Shaping a minibinder against a heme NO-binding protein

The binder covered a largely helical surface on a heme NO-binding domain-containing protein from Spirochaetota, where aromatic and aliphatic side chains lay among threonines and charged residues. All structures and outcomes described here were computed, and none has experimental support.

The target sequence, possibly one domain of the full protein, was: MRYQDSGEVHKDFHLATNRTIDYIMERYDEEFLSQLCRRTAQDVYRDIHSRLIAGDSEALLEHLAYYTGREEGKYTIERAGDRVVFHMESCPMHRQIIDRGQQVSPYMGRFLELLYGHWADRTPFTITVENYHGVSYDLCIRRNHAVQ

The starting minibinder, 88 residues long, was: NSYVSPIFLFFKREILPAVLKEYGLEGRSRRKEVDYEKVTKDDVEDLLEEVEELDEAVDDIEELSEEQKEEALEAFEFLMEQLRFVLR

Predicted complex (target, then binder):
Amino acid sequence: MRYQDSGEVHKDFHLATNRTIDYIMERYDEEFLSQLCRRTAQDVYRDIHSRLIAGDSEALLEHLAYYTGREEGKYTIERAGDRVVFHMESCPMHRQIIDRGQQVSPYMGRFLELLYGHWADRTPFTITVENYHGVSYDLCIRRNHAVQ
Amino acid sequence: NSYVSPIFLFFKREILPAVLKEYGLEGRSRRKEVDYEKVTKDDVEDLLEEVEELDEAVDDIEELSEEQKEEALEAFEFLMEQLRFVLR
């Protein structure tokens, strides 16, 4: 399943997502934002989540690489032992928000943490967001020991 | 063209139902099914129409206080703004 494969409508959804994160945090709370992230990771992208449950992190990496590359972002992937790092060097979502004159939500980093955290629920992986700065961050995927 | 948007599903499945529940308006929601693997522009337009109808009806709902009406209108107006922006 492809994430955001419509042209101009796709770009405007990044701006709407940015505004919606702020709206949720202002009107509701982080628990509500967390439930959104869980449903996105586990319902909308359940095929990727199922592959993660089965111990296959390549589905998520392929998804990220595809959409980052299609949207002219920049990334590298580093593999070392039981750890994979997706280096988001230029996130297309952040860049498009800034280029269209909006401020990136102060909650965007937390949104990403919740999203990828929930993608790892019930899987043999832990996924964390590290080194979040500007339009860049690292998605660190580590295989757990003794996981269900 | 197929269209997949986590934000559309979020509006339809989470925000709109939460607003309706907060104001006791669950009976006014549409029950139209959407193919979650293939969200289309028509699906986004249908959600916009649903929210527009709710927005138009708020002032006539006697069970709501004036403050509750204002709050519901603000939520619907936010949703309409984002849906219209996405449809441009």

The binder's first helix supplied most of the contacts, lying against target residues such as F13, T20, I24, F32 and L36. Its third helix reached the target between D12 and Y23. Each design was made from the best one so far, called the parent, and compared with it. Numbered positions refer to the binder.

Modelling E to I at position 71 suggested far poorer binding. This third-helix glutamate had only grazed target R27, yet with isoleucine the binder could not be placed reliably. Losing a negative charge near the arginine may have mattered, but so faint a contact hardly explained the size of the effect. The parent was kept.

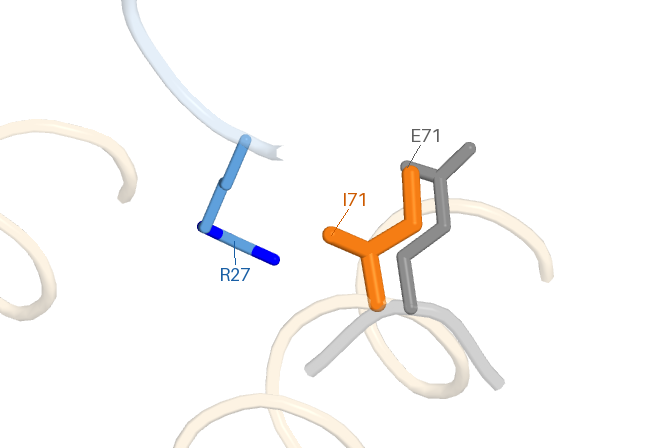
E to I at position 71 is shown near target R27, with the old side chain gray, the new one orange and the target blue. These views use one predicted model apiece and draw its polar contacts as dashes; a bond that most other predictions lack is treated as absent in the text.

The prediction for K to F at position 41 was a large improvement. The lysine, in the second helix, had made no lasting contact, whereas phenylalanine lay against target R2 and F13, probably covering surface that a flexible, charged side chain had left open. Binder Y3 also gained a hydrogen bond to target E71, and binder P6 exchanged target T40 for V44. This design became the parent.

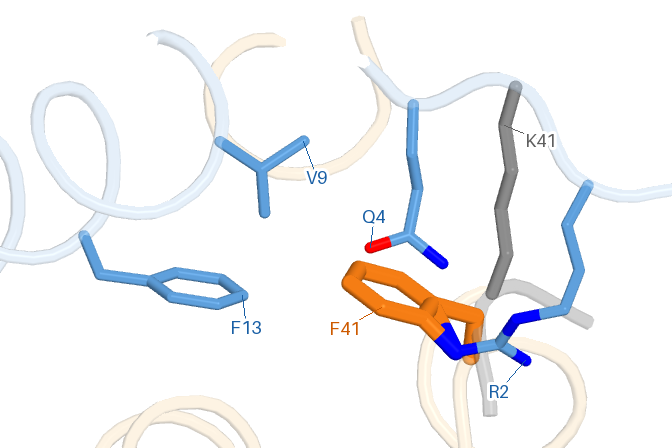
K to F at position 41 is shown with target R2, Q4, V9 and F13.

For S to M at position 5, predicted binding was far lower. Both side chains merely brushed target V44, so the contacts did not explain the drop. A small polar residue may simply have suited the beginning of the first helix better than a long, greasy one. Serine stayed.

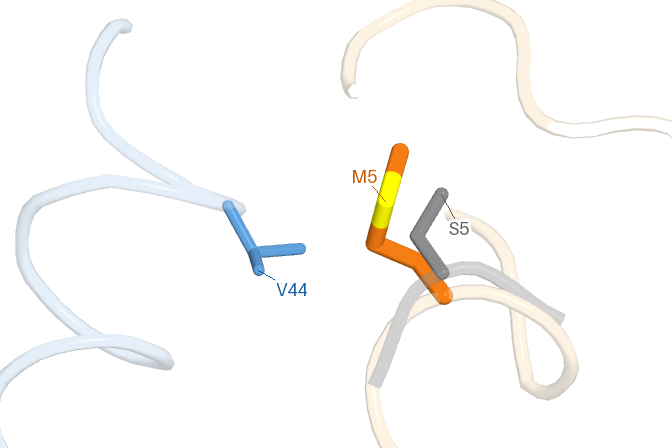
S to M at position 5 is shown beside target V44.

Evaluating E to D at position 37 suggested poorer binding. This loop glutamate had both rested against target R46 and formed a salt bridge with it. Aspartate kept the bridge and no longer sat near the like charge of target D47, but it lost the packing, presumably because it is one carbon shorter. The substitution was dropped.

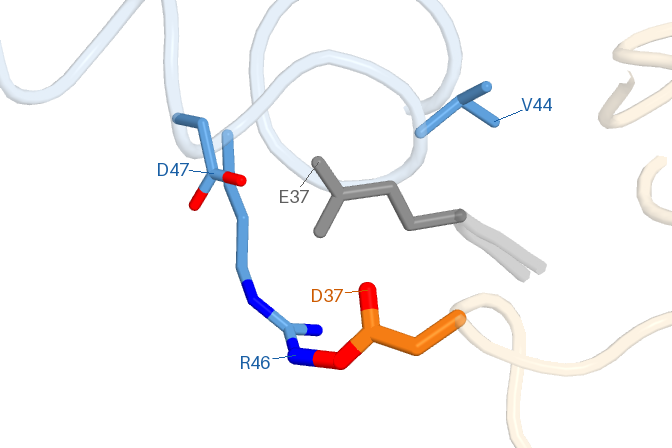
E to D at position 37 is shown with target V44, R46 and D47.

Together, V to S at position 4 and F to L at position 85 gave a predicted improvement. In the first helix, serine retained little of valine's contact with target F13. In the third, leucine kept the contacts with target D12 and L15 and added A16, perhaps fitting that helical face better than a flat ring. Neither substitution could be credited alone, and both were carried forward.

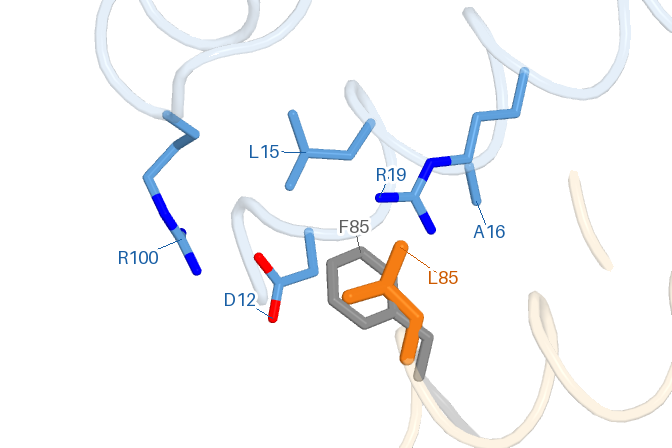
F to L at position 85 is shown with target D12, L15, A16, R19 and R100.

For L to K at position 73, predicted binding was higher. Neither residue at this third-helix site held a contact with the target, so the benefit was probably indirect, lysine being better suited to water. Elsewhere, binder F10 traded target F111 for T17 and T40, and binder E81 lost a salt bridge to target R19. The lysine was adopted.

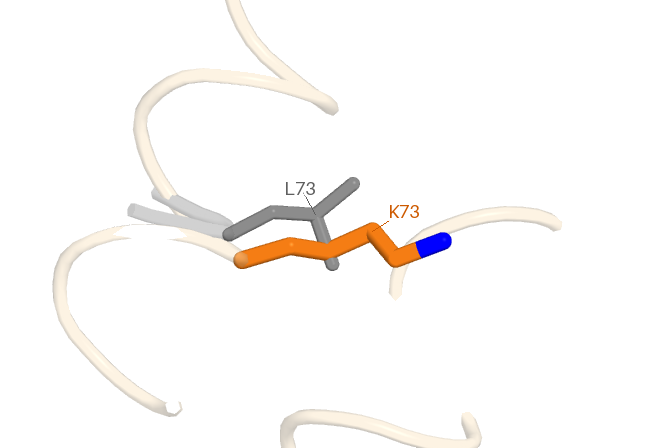
L to K at position 73 is shown with no target residue near enough to draw.

Modelling K to I at position 12 suggested better binding. The lysine had no stable partner on the target, and isoleucine only skimmed target T20, but the binder shifted its pose. Binder Y3 now lay against target Y67 and hydrogen-bonded to target Y116 and, through its own backbone, E71, while binder I7 and L9 gave up some packing. The gain from this first-helix substitution seemed to come from the rearrangement, and the design became the parent.

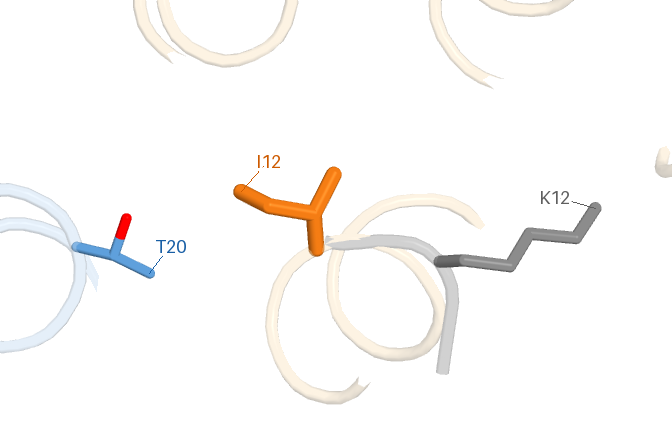
K to I at position 12 is shown near target T20, with the old binder laid onto the new pose.

Combining F to H at position 10 with F to Y at position 41 was predicted to be neutral. Histidine kept the first-helix contacts with target R39, T40 and V44, losing L36 but gaining a hydrogen bond to T40. At position 41, the ring left target H10, its partner in the parent, for target R2 and Y3. Binder S4 lost its hydrogen bonds to the backbone of target F13 and H14. Gains and losses may have cancelled, and the parent remained.

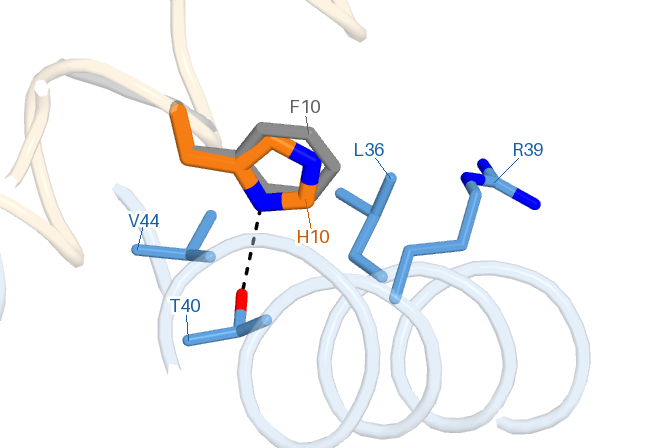
F to H at position 10 is shown with target L36, R39, T40 and V44.

For E to N at position 22 with K to R at position 38, predicted binding held steady. The first-helix glutamate's salt bridge to target R27 gave way to a faint contact with target Y28, and binder Y23 lost its hydrogen bond to the same arginine. Loop position 38 engaged the target in neither form. The polar links to target R27 thus appeared dispensable, but neither substitution was kept.

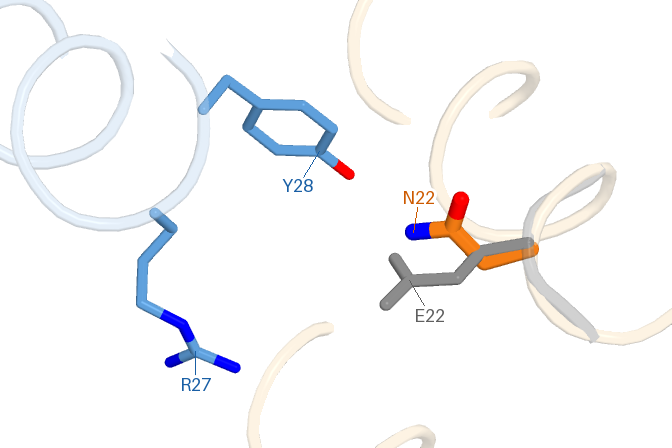
E to N at position 22 is shown with target R27 and Y28.

Evaluating F to H at position 11 suggested poorer binding. This first-helix phenylalanine had nestled among target T20, I24, L33, L36 and F111. Histidine hydrogen-bonded to T20 but lost I24 and L33, and binder S4 again lost its bonds to the target backbone. The new bond apparently did not repay placing a smaller, polar ring in a hydrophobic pocket. The parent stood.

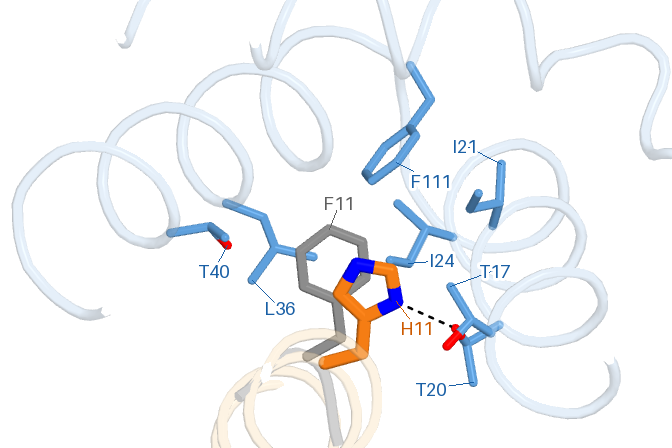
F to H at position 11 is shown among target residues including T20, I24, L36 and F111.

The computed result of F to H at position 41 with R to Q at position 88 was a neutral change. Histidine lay against target Y3 in place of target H10, and the terminal glutamine just reached target H10, where arginine had held no contact. Binder S4 lost its bonds to the target backbone here too, suggesting that they were not essential. The parent was retained.

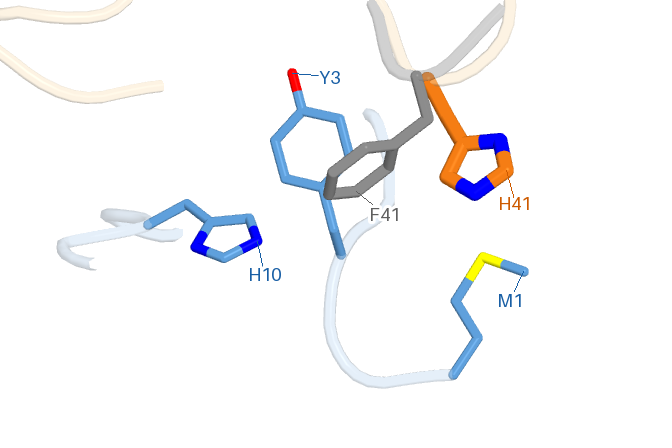
F to H at position 41 is shown with target M1, Y3 and H10.

For P to M at position 6 with F to W at position 78, predicted binding was lower. Methionine kept proline's contact with target Y45 and added Y67, while tryptophan, in the third helix, covered target R19, T20 and Y23 as phenylalanine had. Binder S4 again lost its bonds to the target backbone. Either the added bulk or the loss of a rigid proline early in the first helix could have been responsible, and both substitutions were discarded.

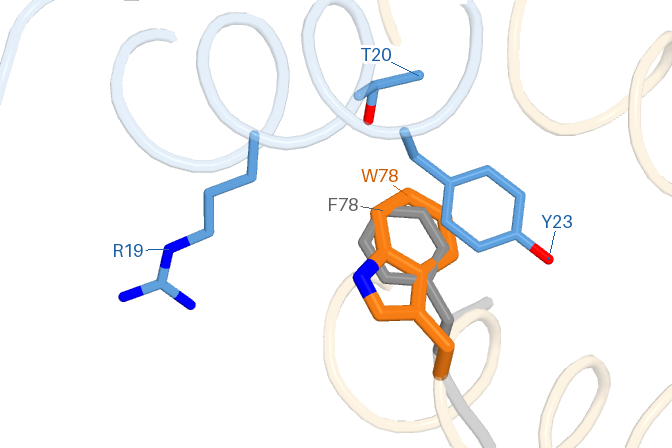
F to W at position 78 is shown with target R19, T20 and Y23.

Modelling Y to F at position 3 suggested essentially unchanged binding. Without its hydroxyl, this loop residue lost the hydrogen bond to target Y116, but it still lay against target Y67, added H63 and kept its backbone bond to E71. The ring and backbone seemed sufficient, though the parent kept its tyrosine.

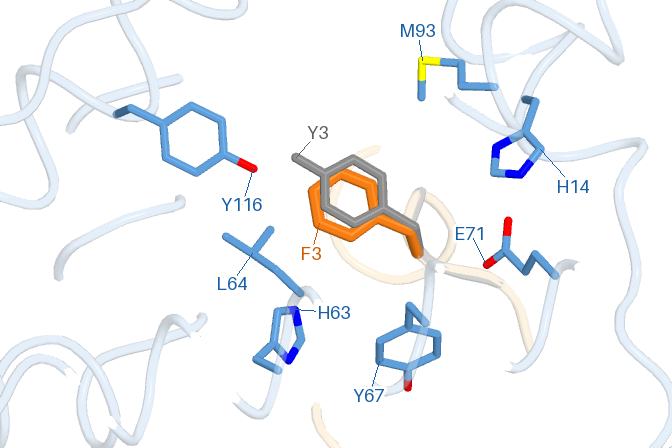
Y to F at position 3 is shown with target residues including H63, Y67, E71 and Y116.

The prediction for F to D at position 8 with E to R at position 14 was a setback. Aspartate preserved little of the ring's packing against target F13 and A16. Farther along the first helix, arginine still met target L36 but replaced the salt bridge to target R39 with a close pairing of positive charges. Binder Y3 also lost its hold on target Y67, E71 and Y116. Either substitution could have done the harm, and neither was kept.

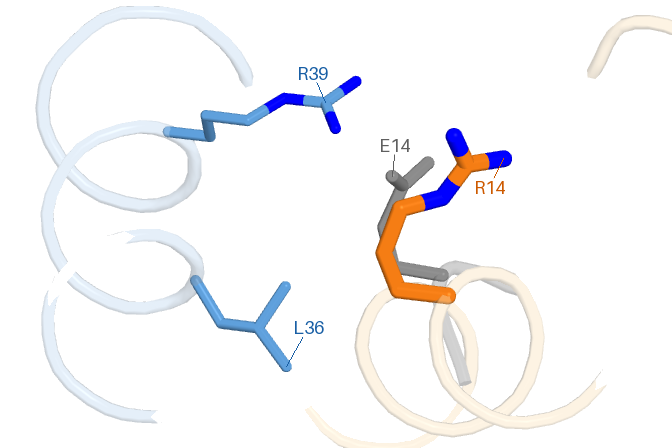
E to R at position 14 is shown with target L36 and R39.

For E to Q at position 14, predicted binding was about level. Glutamine stayed against target L36 and offered target R39 a hydrogen bond in place of the salt bridge, so a neutral partner of similar length appeared adequate. The parent was unchanged.

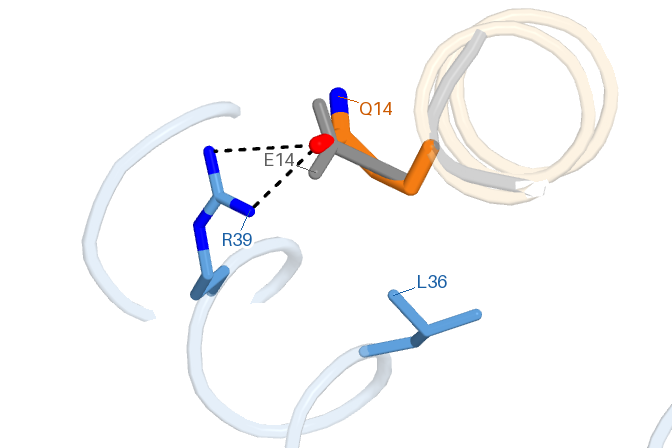
E to Q at position 14 is shown with target L36 and R39.

Evaluating F to V at position 11 suggested poorer binding. Valine only grazed target T20, I24, L36 and T40, and no longer reached L33 or F111. Taken with the histidine result, this implied that the pocket called for size as well as hydrophobicity. Phenylalanine stayed.

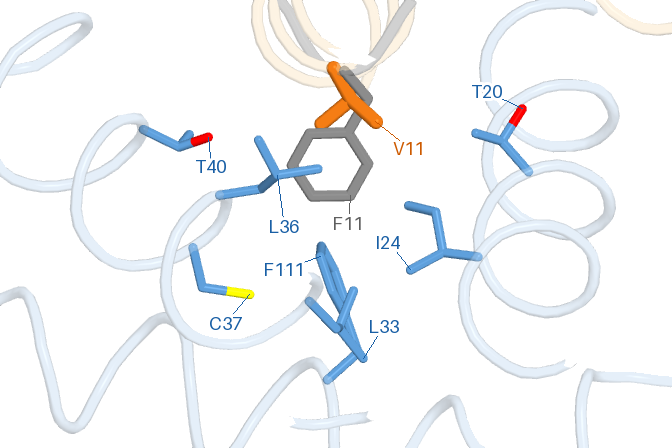
F to V at position 11 is shown among target residues including T20, I24, L33, L36 and F111.

The computed effect of V to I at position 39 was neutral. Neither side chain at this loop site held a contact with the target, which probably left the extra carbon little to do. Binder V44 lost its contact with target F13 at no evident cost, and the substitution was not adopted.

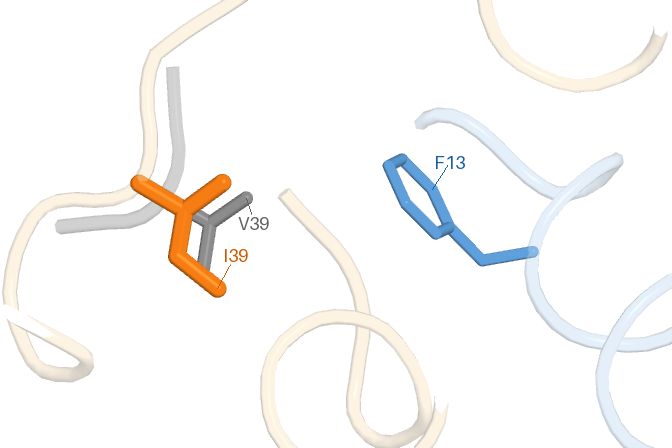
V to I at position 39 is shown with target F13.

The best design overall carried V to S at position 4, K to I at position 12, K to F at position 41, L to K at position 73 and F to L at position 85. It was predicted to bind far better than the starting minibinder, with a confidently modelled interface.

Its sequence was: NSYSSPIFLFFIREILPAVLKEYGLEGRSRRKEVDYEKVTFDDVEDLLEEVEELDEAVDDIEELSEEQKEEAKEAFEFLMEQLRLVLR

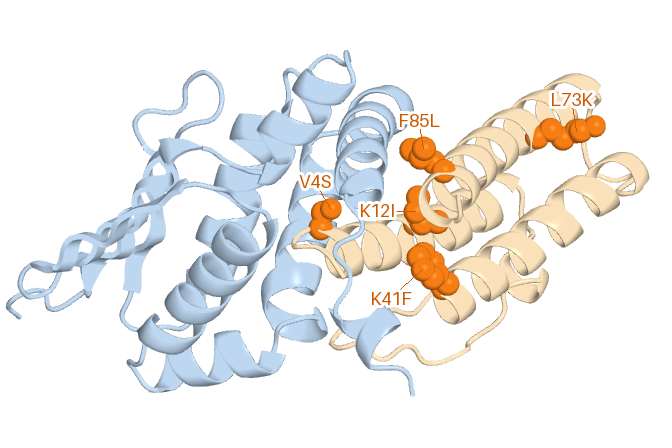
The final complex is shown with the target pale blue, the binder pale orange and the side chains that differ from the start as orange spheres.

Against this target, the predictions favored an interface carried by the binder's first helix, with a large hydrophobic ring at position 11 filling the pocket around target I24, L33, L36 and F111. Position 14 suited glutamate or glutamine facing target R39, and position 3 suited tyrosine or phenylalanine against target Y67. Phenylalanine was much preferred to lysine at position 41, where tyrosine and histidine were tolerated in paired substitutions. Binder F8, F10, F78 and L85 supplied further packing, though none was tested alone, while isoleucine at position 12 and lysine at position 73 seemed to help indirectly.

The predictions disfavored a small or polar residue at position 11, methionine at position 5, aspartate at position 37 and isoleucine at position 71. They also weighed against combining aspartate at position 8 with arginine at position 14, and against combining methionine at position 6 with tryptophan at position 78.